The binder covers a mostly helical surface on its target, a DnaA N-terminal domain-containing protein from Heyndrickxia. Aromatic side chains on this surface are flanked by polar and charged ones, and a stretch of the C-terminal tail lies alongside. The binder is a nanobody (VHH), numbered sequentially along its chain rather than by an antibody scheme.

Target sequence, possibly one domain of the protein: MENDALWQEVMEELKLSIEPNALKTWFKHARIHRIDKSEMVIYATNEFAADWMRKHFLQDVKSAVKKVLPTIDKVKISYEENSQEQKGV

Starting nanobody: QVQLVESGGGLVQAGGSLRLSCAASGSTSGIYFMGWYRQAPGKQRDFLAVINRDLNSAYADSVKGRFTISRDNAKNTAYLQMNSLKVEDTAVYYCAAEEGSEDSPAYWGQGTQVTVSS

In silico complex, binder last:
């Protein structure tokens, strides 16, 4: 299954636990960067978004990912370094 | 412990403006995020805007362009400037403050009513 398709399944699970305004705001440009063995790395919009998502949504994301891909044991939320030019969301 | 006191709510005609303030007191040195939420009757509490200590901000799409969050770190106060108000903006508006660590609690104000009449 392509990473974009997997991510859409995760987003459908997140709709069940995160209110719509927050989900659209913080996950708008979120994507799977890579999956290595049992670890999934998710890229947020930028550093600000990654910080917020780790603090407020990490458990929701871990739960949603586990339901879609049960072999994942670790989730990291990070950002692409070039996105630091856009510091807001 | 942190206490938050909101002010600036009230009755306003559609198309009008209001400025909300949220003053933090107590153990404020650790506050990293300050944000605004709202809750209309029978609905979930909605995220609106948040600003960090470095003054970077994020907005819900529904208010982007009309609402502006700002922060005075010296006064430990956040502001929400609300322009072009619509009847659908009627809600109780809540301030929240948070430290940066993943384990830290959110502190909430008691809320201030904003009522937009046509």
């Amino acid at each position: 299954m392509e990473n974009d398709a997997l991510w859409q399944e995760v987003m459908e699970e997140l709709k069940l636990s995160i209110e719509p305004n927050a989900l659209k705001t913080w996950f708008k440009h979120a994507r799977i960067h890579r999956i290595d063995k049992s670890e999934m790395v998710i890229y947020a919009t930028n550093e600000f978004a990654a910080d917020w998502m780790r603090k407020h949504f990490l458990q929701d994301v871990k739960s949603a990912v586990k339901k879609v891909l049960p072999t994942i044991d670790k989730v990291k939320i990070s950002y692409e370094e070039n996105s630091q030019e856009q510091k807001g969301v | 412990q942190v206490q938050l006191v909101e002010s600036g709510g009230g009755l306003v005609q559609a198309g009008g403006s209001l400025r909300l303030s949220c003053a933090a007191s107590g153990s404020t040195s650790g506050i990293y995020f300050m944000g605004w939420y709202r809750q209309a009757p029978g609905k979930q509490r909605d995220f609106l805007a948040v600003i960090n200590r470095d003054l970077n901000s994020a907005y819900a799409d529904s208010v982007k362009g009309r609402f502006t969050i700002s922060r005075d770190n010296a006064k430990n106060t956040a502001y929400l400037q609300m322009n072009s108000l619509k009847v659908e903006d009627t809600a109780v508006y809540y301030c929240a403050a948070e430290e940066g660590s993943e384990d830290s609690p959110a502190y909430w104000g008691q809320g201030t009513q904003v009522t937009v009449s046509s």

All structures and binding outcomes here are computational estimates, and none has been measured.

At the start, binder residues F33, F47, V50, N52 and A58 meet an aromatic patch formed by target W26, F48 and W52. The binder's CDR3 gathers around target K55 and H56, while CDR2 runs beside the target's tail at K87 and V89. Each variant is compared with the working design, the best one so far, which is initially the starting nanobody.

## Variant 1: V50M

Upon mutation V50M, the complex is predicted to form less readily. Valine in CDR2 rests against target W26, F48 and W52, whereas methionine loses W26. Elsewhere, binder E98 gains target W52, but N56 leaves target K87 and S104 loses its backbone hydrogen bond to target K55. The longer side chain probably fits the patch poorly and shifts the binder. V50 stays.

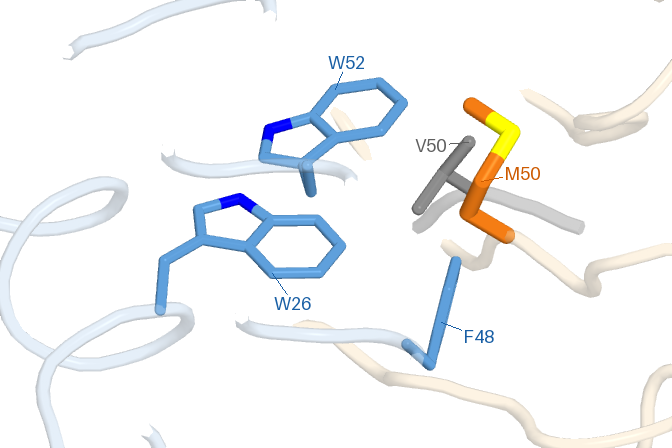
V50M beside target W26, F48 and W52, with the old side chain gray, the new one orange and target residues blue. Dashes in these pictures mark polar contacts in a single prediction; the text follows the consensus of the predictions, so the two can differ.

## Variant 2: S104Y

Incorporating S104Y is expected to reduce affinity. This CDR3 serine hydrogen-bonds to target K55 through both backbone and side chain, and tyrosine retains only the backbone bond. Both residues carry a hydroxyl, but tyrosine's is probably too far out to serve the same partner. Serine remains.

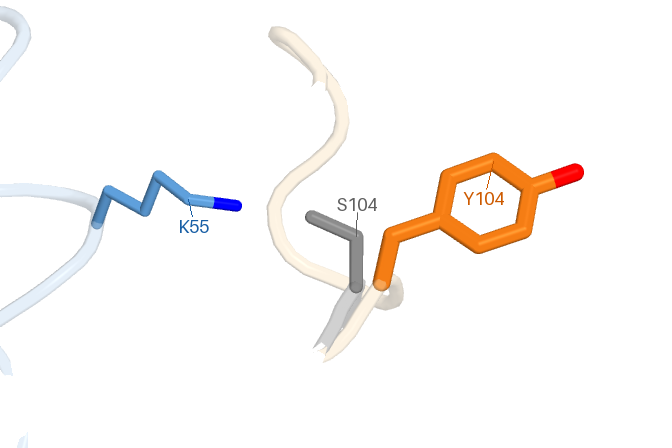
S104Y with target K55.

## Variant 3: A58L

Carrying A58L, the binder is predicted to bind far worse than the working design. The CDR2 alanine nestles among target W26, F48 and V89, and with leucine no reliable bound arrangement emerges. A space that suits a methyl group may have no room for a branched chain, so A58 is kept.

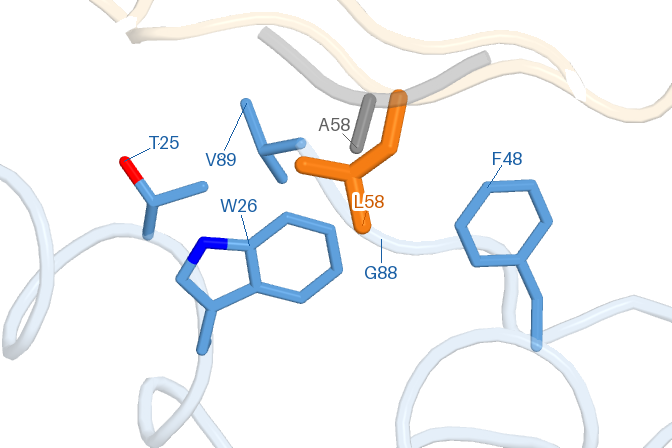
A58L among target T25, W26, F48, G88 and V89.

## Variant 4: E102N

The binder bearing E102N is modelled to stick about as well as the working design. The CDR3 glutamate only grazes target R54, K55 and L58, while asparagine settles against R54. Either the charge contributes little at this stage or the new contact offsets its loss. With no clear gain, E102 stays.

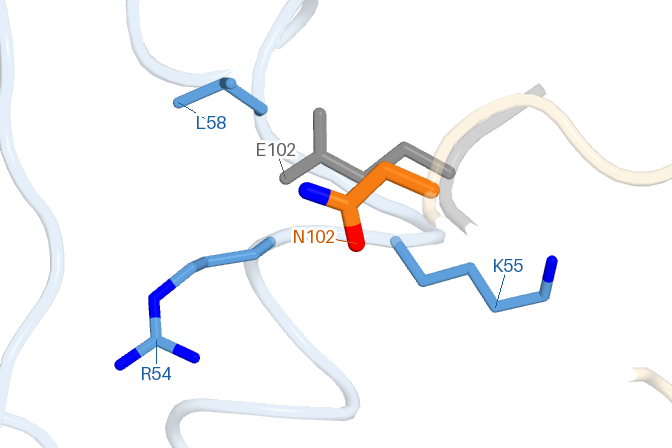
E102N near target R54, K55 and L58.

## Variant 5: N52I

With N52I present, the binder's predicted hold loosens sharply. Asparagine in CDR2 lies against target F48, and the isoleucine variant cannot be placed on the target with confidence. A hydrophobic residue might seem a natural partner for that ring, but asparagine's compact shape or polar amide may be needed to support the loop. The mutation is dropped.

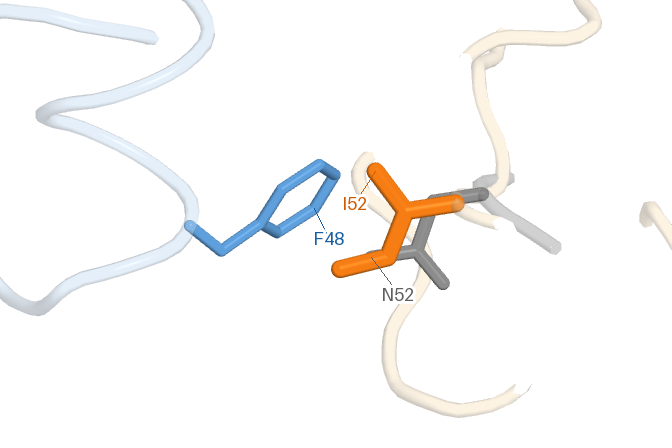
N52I next to target F48.

## Variant 6: N56D

Upon mutation N56D, the complex is computed to form more readily. Asparagine in CDR2 contacts target K87, and aspartate keeps that contact while adding target F48. A negative charge of nearly the same shape plausibly suits the neighboring lysine, although no salt bridge appears. N56D enters the working design.

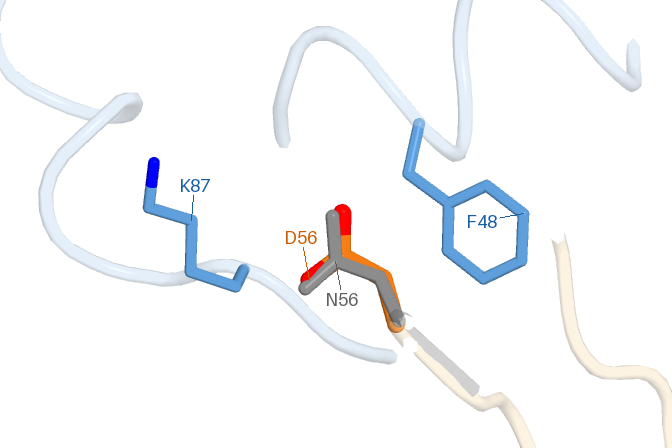
N56D with target F48 and K87.

## Variant 7: D56Q

Incorporating D56Q is predicted to lower affinity. Glutamine still touches target F48 but gives up K87, and binder F47 loses its backbone hydrogen bond to target N21. Longer and uncharged, glutamine seems less able than aspartate to engage the ring and the lysine together. D56 is retained.

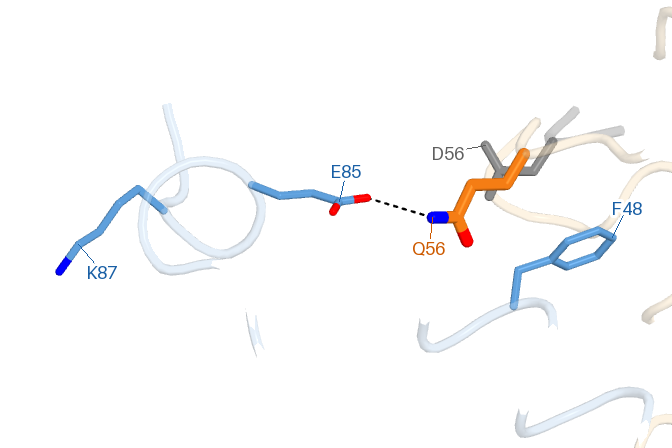
D56Q near target F48, E85 and K87.

## Variant 8: N52F

Carrying N52F, the binder is expected to bind much worse than the working design. Asparagine's contact with target F48 could in principle give way to ring stacking, yet no dependable complex is found. Together with the isoleucine result, this suggests that the site does not accept a bulkier, nonpolar residue. N52 stays.

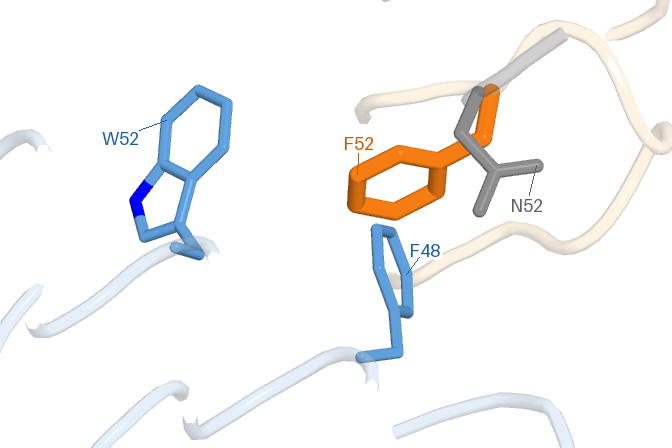
N52F, overlaid on the working design's pose, with target F48 and W52.

## Variant 9: E98D

The binder bearing E98D is predicted to stick less well than the working design. The CDR3 glutamate lies against target W52 and K55, forms a salt bridge with K55 and hydrogen-bonds to H56. Aspartate preserves only the bond to H56, and binder F33 also loses target K55. The charge is unchanged, so the shorter reach is the likely cause. E98 is kept.

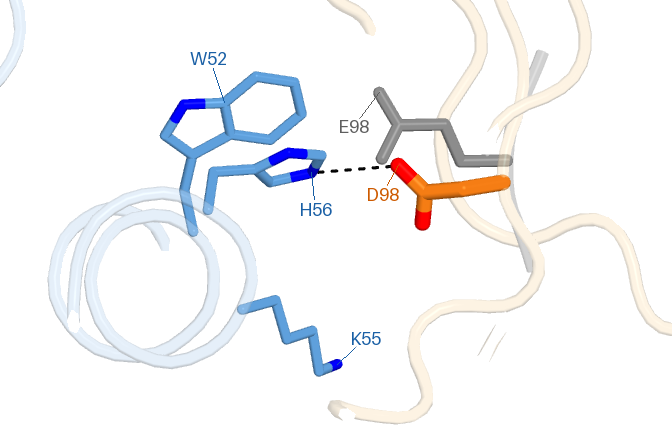
E98D with target W52, K55 and H56.

## Variant 10: S57T

With S57T in place, the binder's modelled hold tightens. At this CDR2 position, serine and threonine make the same backbone-to-backbone hydrogen bond with target V89, so the contacts do not explain the gain. Threonine's branched side chain favors an extended backbone and might steady the pairing. The working design becomes N56D/S57T.

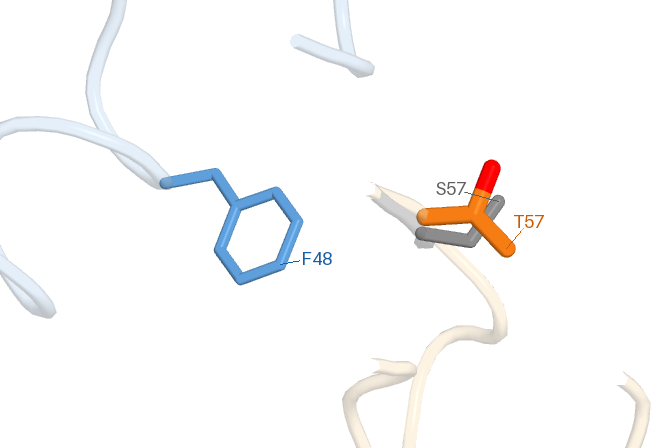
S57T near target F48.

## Variant 11: D56G

Upon mutation D56G, the complex is predicted to form far less readily. Aspartate rests on target F48 and K87, while glycine only brushes these residues and G88. The backbone hydrogen bond from binder F47 to target N21 also disappears. Removing the side chain takes away charge and contact surface, and may make CDR2 more flexible. D56 remains.

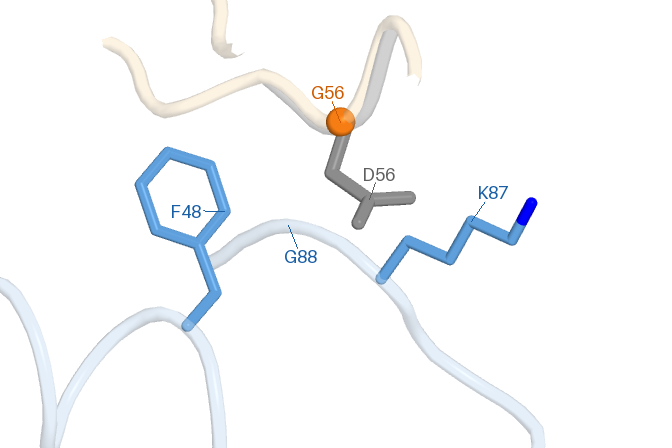
D56G near target F48, K87 and G88.

## Variant 12: E98N

Incorporating E98N is expected to cut affinity severely. Glutamate engages target W52, K55 and H56, whereas the asparagine variant yields no trustworthy binding mode. Asparagine is as short as aspartate and also neutral, so its larger penalty suggests that charge matters in addition to reach. The mutation is set aside.

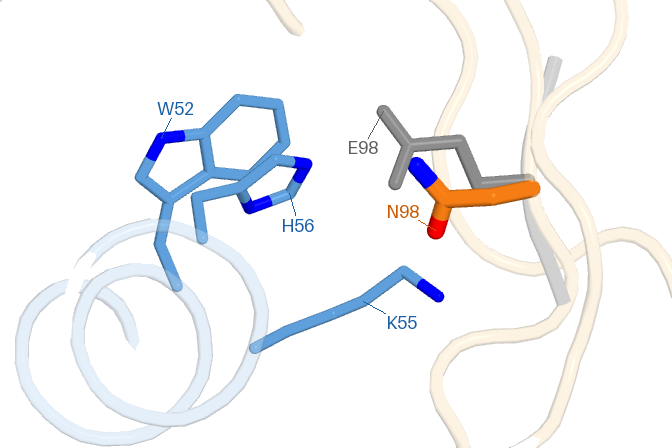
E98N, overlaid on the working design's pose, with target W52, K55 and H56.

## Variant 13: V50W

Carrying V50W, the binder is computed to bind far worse than the working design. Valine here touches target W26 and W52, and with tryptophan the position of the binder becomes uncertain. Methionine is already unfavorable, and a rigid double ring probably crowds the target's aromatics further. V50 is retained.

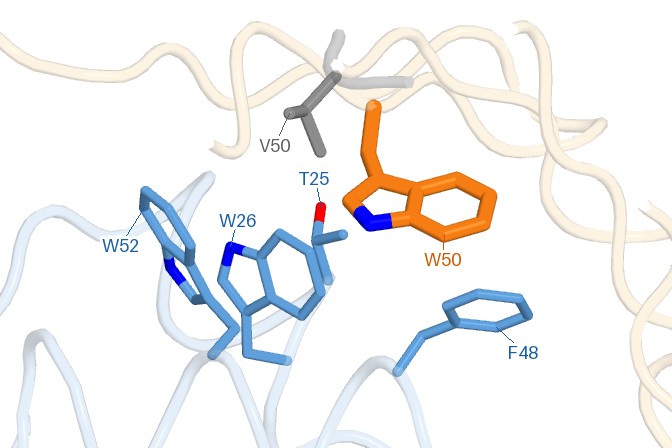
V50W among target T25, W26, F48 and W52.

## Variant 14: S104Y

The binder bearing S104Y, now on the N56D/S57T background, is predicted to stick worse than the working design. Serine's hydrogen bonds to target K55 give way to a glancing contact. Binder E99 gains a backbone hydrogen bond to that lysine, but F33 loses touch with it. On both backgrounds, the small serine appears to suit K55 better, and it stays.

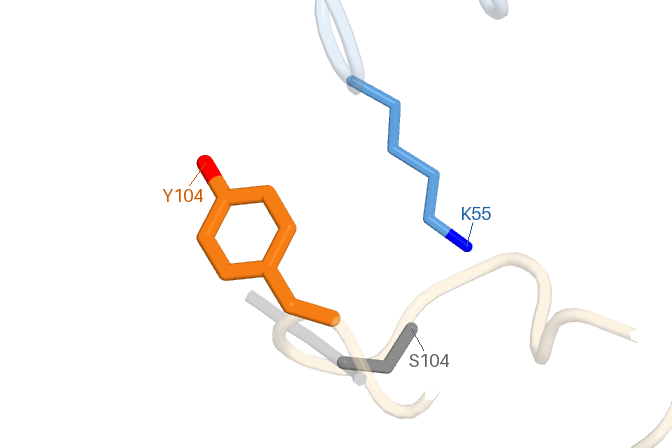
S104Y on the N56D/S57T background, with target K55.

## Variant 15: E99Y

With E99Y present, the binder's hold is expected to loosen. The CDR3 glutamate sits at the fringe of target K55. Tyrosine gains a backbone hydrogen bond to that lysine, but binder F47 loses its own to target N21. The local gain may be outweighed by that distant loss, or by removing negative charge near a basic surface. E99 is kept.

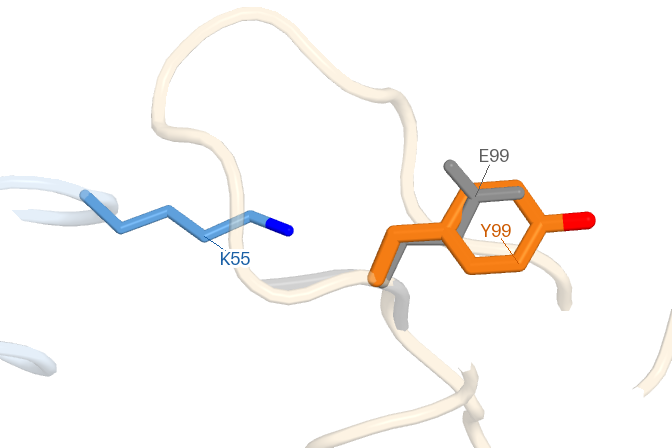
E99Y beside target K55.

## Variant 16: A58F

Upon mutation A58F, the complex is modelled to form much less readily. Phenylalanine keeps alanine's contacts with target W26 and F48 and adds T25 and A49, but leaves V89. Backbone hydrogen bonds from binder T57 to target V89 and from binder F47 to target N21 are lost. Easing the like-charge approach of binder D46 to target E19 does not compensate. As with leucine, bulk is the likely problem, here apparently displacing the tail. A58 remains.

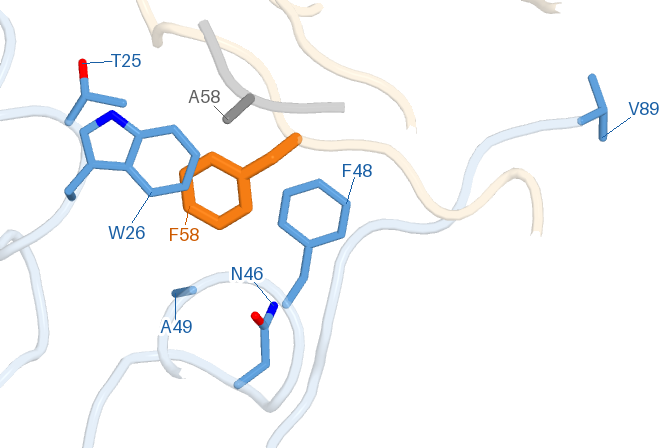
A58F among target T25, W26, N46, F48, A49 and V89.

## Variant 17: E98Q

Incorporating E98Q is predicted to reduce affinity greatly. Glutamine matches glutamate's length but cannot form the salt bridge to target K55, and no convincing complex results. Across the substitutions here, shortening the acid is costly and neutralizing it is costlier, which points to charge as the main requirement. E98 stays.

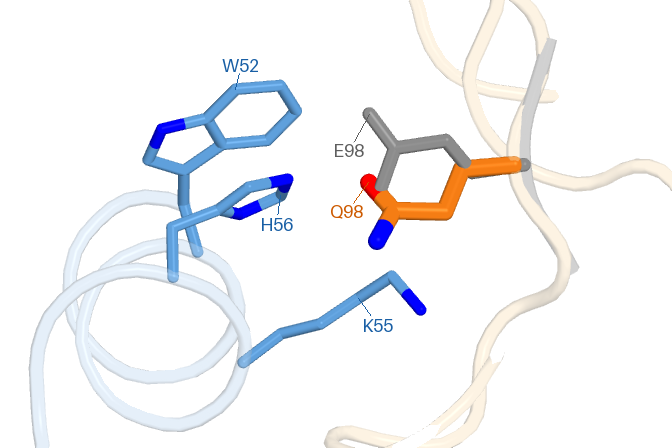
E98Q, overlaid on the working design's pose, with target W52, K55 and H56.

## Variant 18: E102Y

Carrying E102Y, the binder is expected to bind far worse than the working design. Glutamate now rests against target R54, and tyrosine spreads over R54, K55 and L58. These broader contacts do not account for the decline. Since neutral asparagine is tolerated on the starting background, the ring's bulk is a likelier cause than the lost charge alone. E102 is retained.

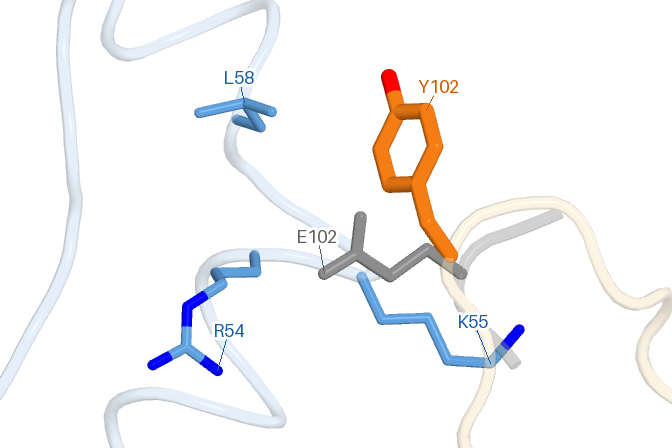
E102Y with target R54, K55 and L58.

## Variant 19: F33Y

The binder bearing F33Y is predicted to stick better than the working design. In CDR1, phenylalanine contacts target F48, W52 and K55. Tyrosine keeps the aromatic partners and gives up K55, while binder E98 comes to rest against target H56. The hydroxyl may suit the patch's polar rim, but no new hydrogen bond appears, so the reason is uncertain. F33Y is adopted.

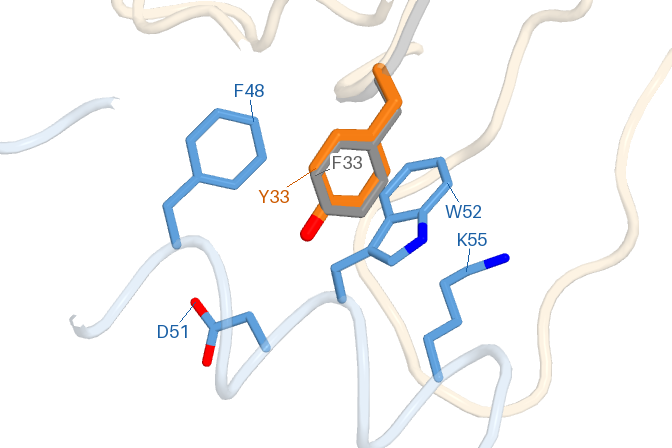
F33Y near target F48, D51, W52 and K55.

## What this target wants

The best design overall is F33Y/N56D/S57T, predicted to bind far better than the starting nanobody and to form a confidently modelled interface.

Final sequence: QVQLVESGGGLVQAGGSLRLSCAASGSTSGIYYMGWYRQAPGKQRDFLAVINRDLDTAYADSVKGRFTISRDNAKNTAYLQMNSLKVEDTAVYYCAAEEGSEDSPAYWGQGTQVTVSS

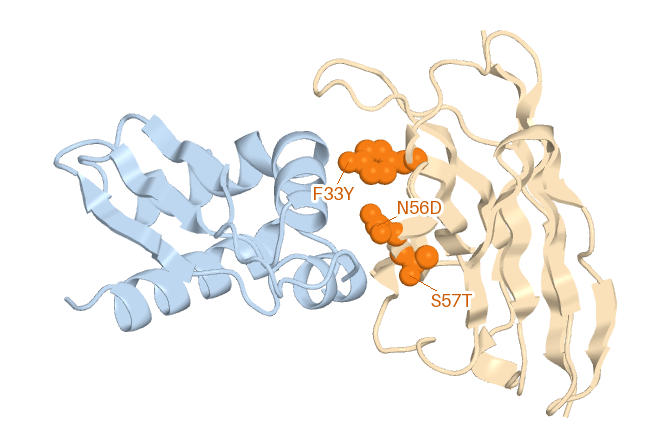
The final complex, with the target pale blue, the binder pale orange and the side chains that differ from the start as orange spheres.

Against the target's W26, F48 and W52 patch, the predictions favor tyrosine at binder position 33 and compact residues nearby: valine at 50, asparagine at 52 and alanine at 58. Along the target's tail, they favor a short acid at binder 56, beside K87, and threonine at 57, whose backbone pairs with V89.

At target K55 and H56, they favor glutamate at binder 98, for both charge and reach, supported by the small hydroxyl side chain of S104. Binder E102 forms a salt bridge with target R54 in the final model, though asparagine does about as well on the starting background. The framework also contributes, with binder F47 against target T25 and W26, D61 paired with target K24, and S62 hydrogen-bonded to target N21, but no variant tests these positions.

The predictions argue against enlarging binder positions 50, 52 and 58, placing tyrosine at 99, 102 or 104, replacing the acid at 56 with glutamine or glycine, and shortening or neutralizing E98. They favor small refinements that preserve the close fit and the acidic partners for the target's lysines.